# A two-helix minibinder against a DUF1877 family protein

The starting design is a 64-residue minibinder that lays two helices against its target, a bacterial DUF1877 family protein.

Target sequence: MGVILVICDIDCDPENLEPYKTVELGSYEYLNCYFSTISTLLEDGKLGSRFPILLESLDAKTKIEPEAAEELLSELTVITEELKKYPPSSIDCGNIDTEESNWMLEAPFDTSVDNLYDYFLNMEENNLTQTFYELAAEAAEENMSLLYIFE

Starting design: SREEELAEVERDIAENSEKYLEAKKKYDEAKAAGDKAEAEKQASKAMELQKEILVLKGRQFELQ

Helix 2 makes most of the contacts. Binder Met47 rests against target Tyr28, Phe35, Tyr148 and Phe150, binder Gln50 hydrogen-bonds to target Asn32, and binder Lys51 pairs with target Asp59. Helix 1 lies alongside, reaching target Met1, Tyr28, Glu29 and the loop around target Ile96.

Nothing here is measured: every structure and every effect on binding is a computed prediction. Each step swaps residues in the binder and is compared with the current lead, the best design so far.

## The middle of each helix

Step 1 combines Tyr20→Thr with Lys51→Phe, and predicted affinity decreases sharply. In the starting design, binder Tyr20 leans on target Ile96, while Lys51 touches target Leu47, hydrogen-bonds to the backbone of target Leu55 and forms its salt bridge. Phenylalanine can make neither polar interaction, and threonine has less reach than tyrosine. Either loss could matter, but the variant cannot be placed reliably on the target.

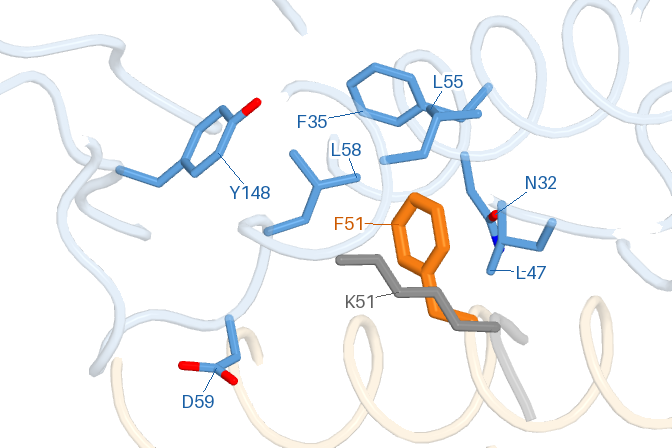
Lys51→Phe near target Leu47, Leu55 and Asp59, with the old side chain gray, the new one orange and target residues blue. The close-ups each come from a single predicted structure, whose polar contacts are dashed; the text goes by what most predictions agree on, which may be fewer bonds.

Step 2, Glu40→Gln with Lys51→Val, scores far below the starting design. Binder Glu40 originally lies against target Phe150, but the variant has no dependable pose for comparison. Glutamine keeps roughly the shape of glutamate, whereas valine lacks both the length and the charge of lysine. Suspicion falls on position 51, although it is not changed alone.

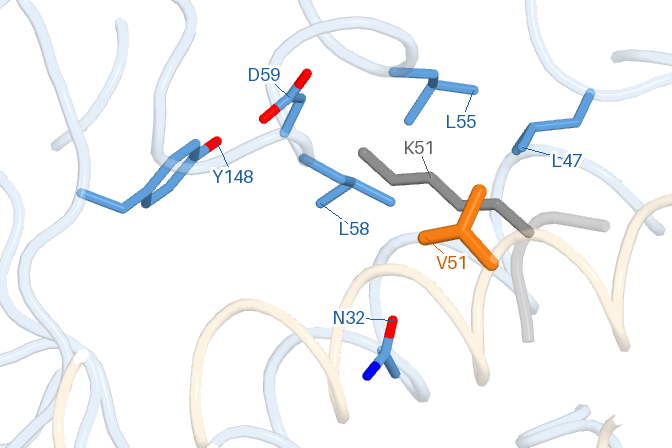
Lys51→Val beside target Leu47, Leu55, Leu58 and Asp59.

Step 3 makes the single swap Lys24→Ser, which is predicted to boost binding. The binder's lysine forms a salt bridge with target Glu29 and touches target Asp97; serine instead hydrogen-bonds to target Tyr28. Elsewhere, binder Gln50 loses a hydrogen bond to target Asn32, and binder Ile53 loses contact with target Ile96. A short polar side chain may suit this spot because it gives up less freedom on binding than a flexible lysine. Ser24 is carried forward in the current lead.

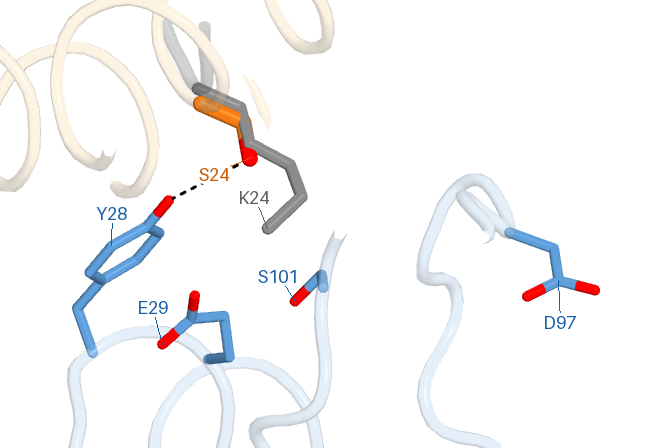
Lys24→Ser with target Tyr28, Glu29 and Asp97.

## The rim of the interface

In step 4, Ser17→Glu and Lys31→Arg leave predicted affinity about the same. Binder position 17 touches target Ile96 with either side chain, and arginine settles against target Met1, which lysine only grazes. Neither residue gains a charged partner, which may be why little changes. The swaps are not kept.

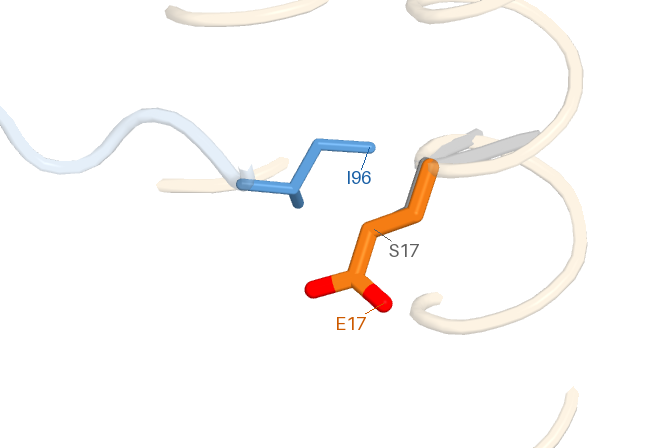
Ser17→Glu next to target Ile96.

Step 5 pairs Ser17→Gln with Glu62→Asp and scores level with the current lead, which stays in place. Glutamine maintains the contact with target Ile96, and aspartate, though one carbon shorter than glutamate, preserves the salt bridge to target Lys46.

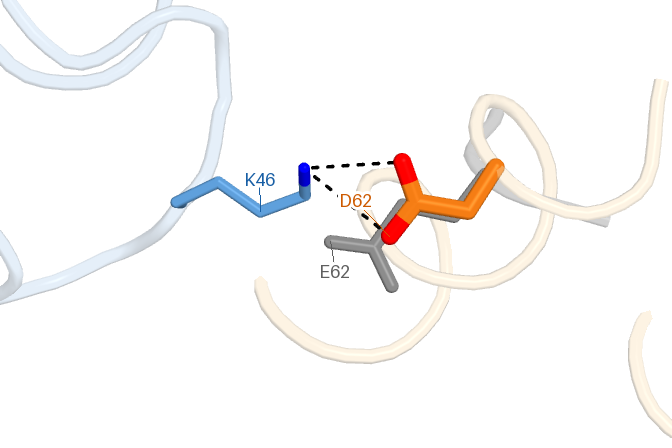
Glu62→Asp next to target Lys46.

## Around target Phe150, Ile96 and Lys46

With Leu21→Pro and Glu40→Leu, the step 6 variant is expected to be a much weaker binder. Proline gives up the contact that Leu21 makes with target Ile96. In the current lead, binder Glu40 forms a salt bridge with target Lys61; leucine loses this and lies against target Met1 and Phe150. Binder Ala39 also leaves target Met1, while binder Ser17 gains a hydrogen bond to target Asn95. Proline lacks the backbone NH that a helix relies on, so strain in helix 1 is a plausible cause.

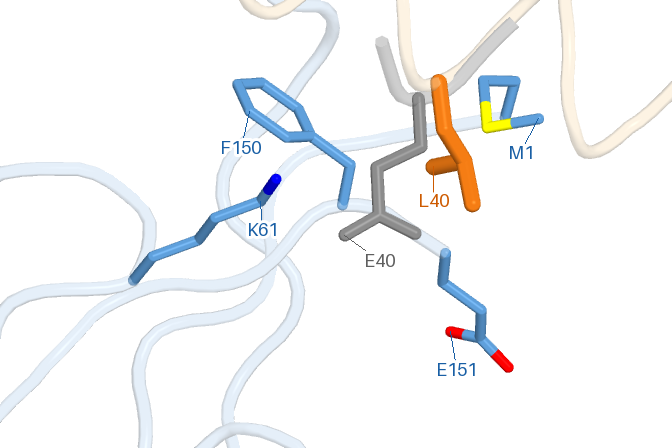
Glu40→Leu among target Met1, Lys61 and Phe150.

Step 7 introduces Ala39→Glu and Glu40→Asp, with no appreciable change in predicted binding. The two positions still touch target Met1 and Phe150, respectively. The salt bridge to target Lys61 disappears, and binder Lys36 gains a hydrogen bond to the backbone of target Glu151. The bridge may be dispensable, or its loss may be offset. Neither swap is retained.

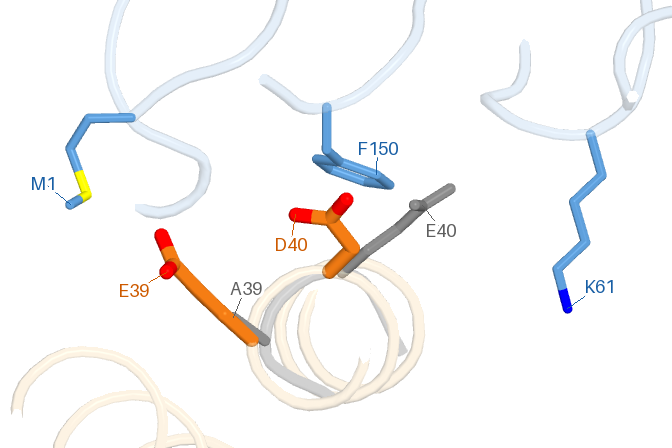
Glu40→Asp and Ala39→Glu with target Met1, Lys61 and Phe150.

Step 8, Ala43→Leu with Glu62→Leu, underperforms badly in silico. The small methyl group of binder Ala43 fits against target Tyr28 and Phe150, where leucine may be too bulky. Leucine at position 62 also cannot form the salt bridge to target Lys46. No trustworthy pose emerges, so both explanations remain inferences.

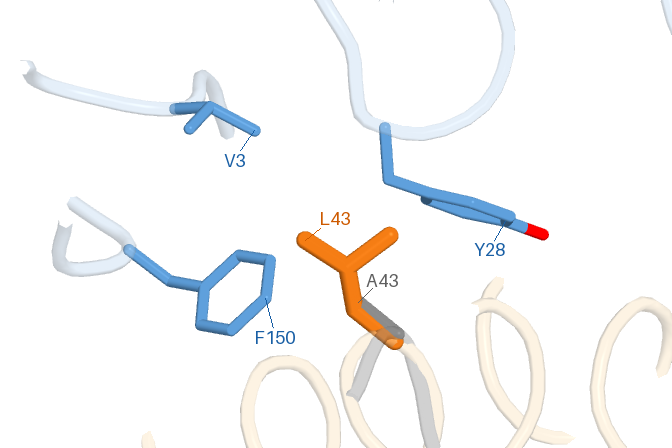
Ala43→Leu, laid onto the earlier design's pose, near target Val3, Tyr28 and Phe150.

Step 9 brings Leu54→Arg and Gly58→Ala, and predicted affinity decreases. Binder Leu54 rests on target Ser36; arginine hydrogen-bonds to that serine and also reaches target Ser39 and Leu47. Alanine meets target Lys46, whereas glycine only brushes target Gly45, and binder Gln50 regains its hydrogen bond to target Asn32. These added contacts do not explain the decline.

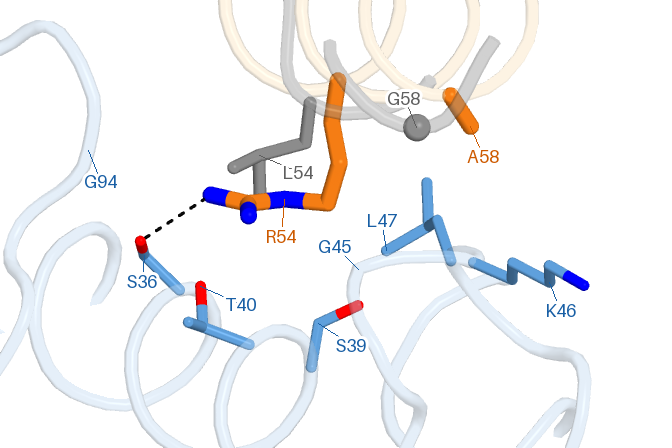
Leu54→Arg and Gly58→Ala with target Ser36, Ser39, Gly45, Lys46 and Leu47.

In step 10, Ser17→Ala and Glu40→Arg are predicted to diminish binding greatly. Alanine loses the contact with target Ile96. Arginine stays against target Phe150 and hydrogen-bonds to its backbone, but forfeits the salt bridge with target Lys61. Bringing a positive charge near that lysine could be costly, though the effects of the two swaps cannot be separated.

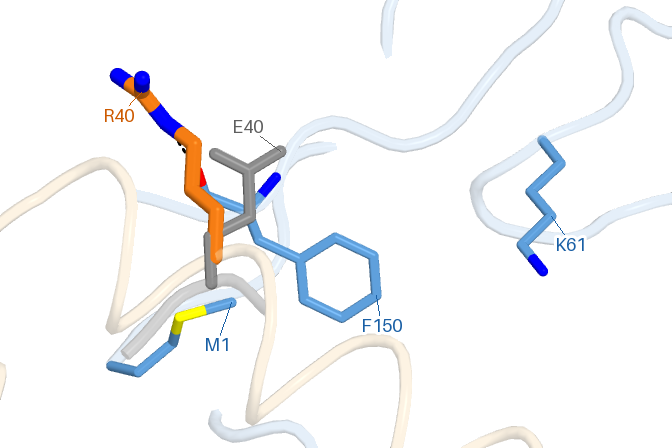
Glu40→Arg beside target Met1, Lys61 and Phe150.

Step 11 combines Lys31→Val with Phe61→Gln and outperforms the current lead in silico. Binder Lys31 only skims target Met1, and valine has no consistent partner in this model. Binder Phe61 has none either, but glutamine hydrogen-bonds to the backbone of target Asp44. Trading an idle hydrophobic ring for a polar contact is a plausible benefit, although Val31 may contribute. Both swaps join Ser24 in the current lead.

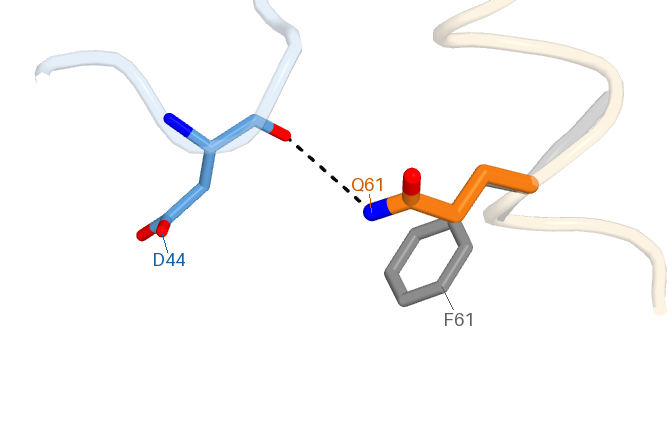
Phe61→Gln next to target Asp44.

## The centre of helix 2 and its flanks

Step 12 makes Ser44→Lys and Gln50→Phe, and predicted affinity increases. Lysine keeps serine's contact with target Phe150 and extends to target Ala60. Binder Gln50 hydrogen-bonds to the backbones of target Asn32 and Cys93; phenylalanine gives up those bonds and lies across target Asn32, Ser36 and Ile96.

Other contacts shift too. Binder Glu48 meets target Lys61, and binder Lys51 gains a hydrogen bond to the backbone of target Leu58. Binder Tyr27 loses a hydrogen bond to target Met1, binder Lys36 leaves that same residue, and binder Glu40 loses its salt bridge. Burying the ring may outweigh the lost polar contacts, but the gain belongs to the pair, and both are carried forward.

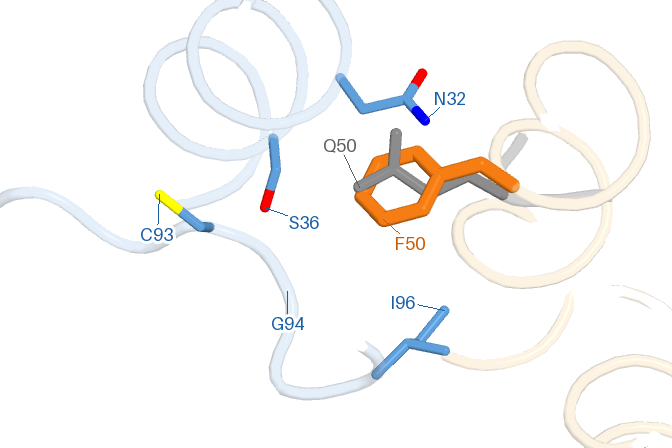
Gln50→Phe among target Asn32, Ser36, Cys93 and Ile96.

Step 13, Phe50→Trp alone, scores far below the current lead. Tryptophan retains the contacts with target Asn32, Ser36 and Ile96 and adds target Gly94. However, binder Leu21 parts from target Ile96, and binder Lys51 loses its bond to target Leu58. The larger ring seems to fit only by disturbing how both helices sit.

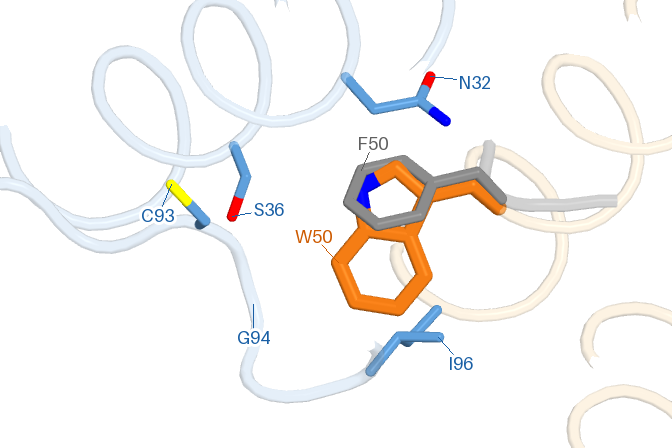
Phe50→Trp with target Asn32, Ser36, Gly94 and Ile96.

Step 14 pairs Glu48→Ile with Lys51→Val, giving what is expected to be a far weaker binder. In the current lead, Glu48 rests against target Lys61, and Lys51 donates hydrogen bonds to the backbones of target Leu55 and Leu58. Valine cannot make those bonds, and both new residues are β-branched, a shape that helices disfavor. The variant's placement is uncertain, as with the earlier replacements of Lys51.

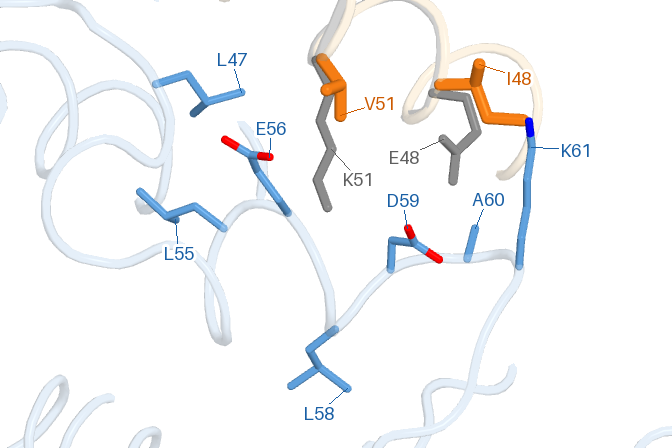
Lys51→Val and Glu48→Ile, laid onto the earlier design's pose, near target Leu55, Leu58 and Lys61.

With Phe50→Leu and Ile53→Leu in step 15, predicted affinity decreases steeply. Binder Phe50 and Ile53 both press on target Ile96 in the current lead. Leu50 reaches only target Asn32 and Ser36, while Leu53 merely grazes target Gly94, Asn95 and Ile96. Binder Lys51 also loses its backbone hydrogen bonds, and binder Glu48 leaves target Lys61. A looser fit at this loop may unsettle the neighbouring contacts.

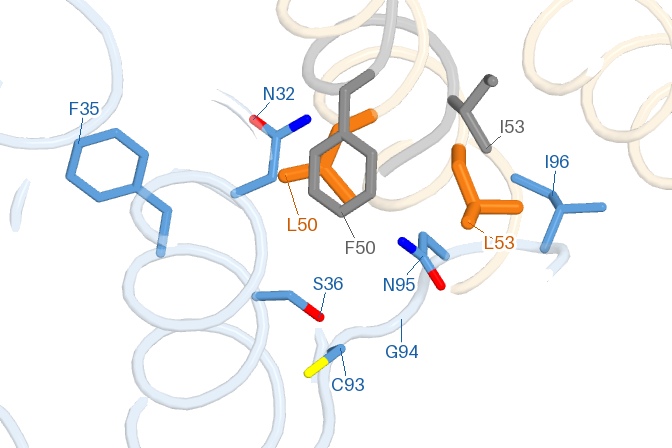
Phe50→Leu and Ile53→Leu with target Asn32, Ser36, Gly94, Asn95 and Ile96.

Step 16, Leu21→Gly with Glu40→Ala, performs on a par with the current lead in silico and is not kept. Binder positions 21 and 53 both lose touch with target Ile96, while alanine still meets target Phe150. Neither original side chain appears essential here, which suggests that the large drops in steps 6 and 10 reflect more than the removal of Leu21 or Glu40.

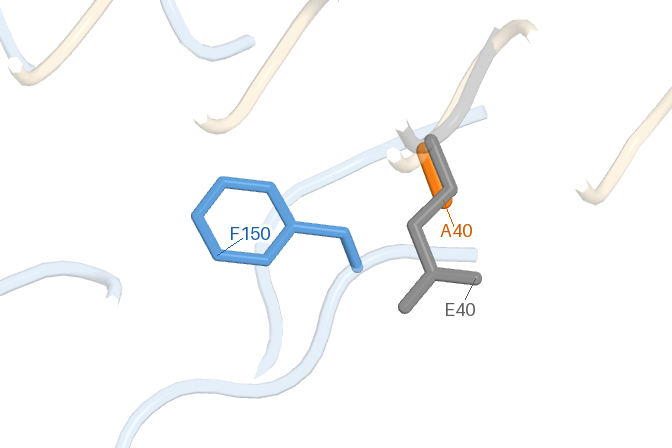
Glu40→Ala next to target Phe150.

## The whole interface

The best design is the one from step 12, carrying Lys24→Ser, Lys31→Val, Ser44→Lys, Gln50→Phe and Phe61→Gln. It scores far above the starting design and has a confidently predicted interface, in which binder Val31 does touch target Met1.

Final design: SREEELAEVERDIAENSEKYLEASKKYDEAVAAGDKAEAEKQAKKAMELFKEILVLKGRQQELQ

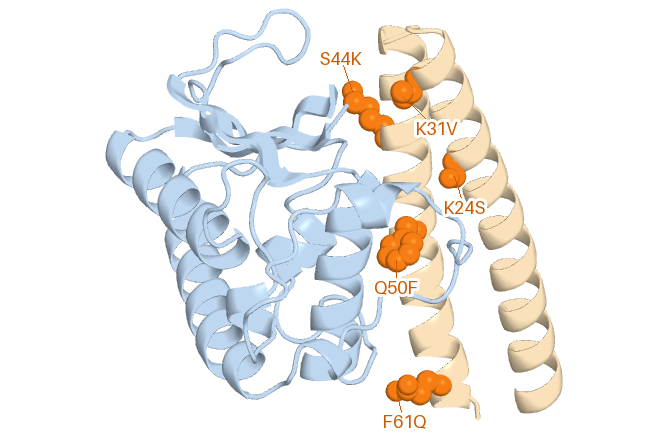
The final complex, with the target pale blue, the binder pale orange and the side chains that differ from the start shown as orange spheres.

The predictions favor a closely fitted hydrophobic centre on helix 2. Binder Met47, never varied, lies against target Leu31, Phe35 and Phe150, with a small alanine nearby at position 43. At binder position 50 they favor phenylalanine, which reaches target Ile96 alongside binder Ile53. Tryptophan appears too large there, and leucine, tried only with a second swap, may be too small.

Around this centre, the models favor polar side chains with specific partners: Ser24 for target Tyr28, Lys51 for the backbones of target Leu55 and Leu58, and probably Gln61 for the backbone of target Asp44. Binder Lys44 and Val31 belong to favorable pairs, but their own contributions are unresolved. Binder position 17 tolerates glutamate or glutamine, and position 40 accepts aspartate or alanine.

On the evidence of paired swaps, the predictions argue against hydrophobic replacements for binder Lys51, proline within helix 1, leucine at position 43 or 62, and arginine at position 40 or 54. They also argue against judging a design by added contacts alone, since a larger side chain can touch more of the target while predicted binding weakens.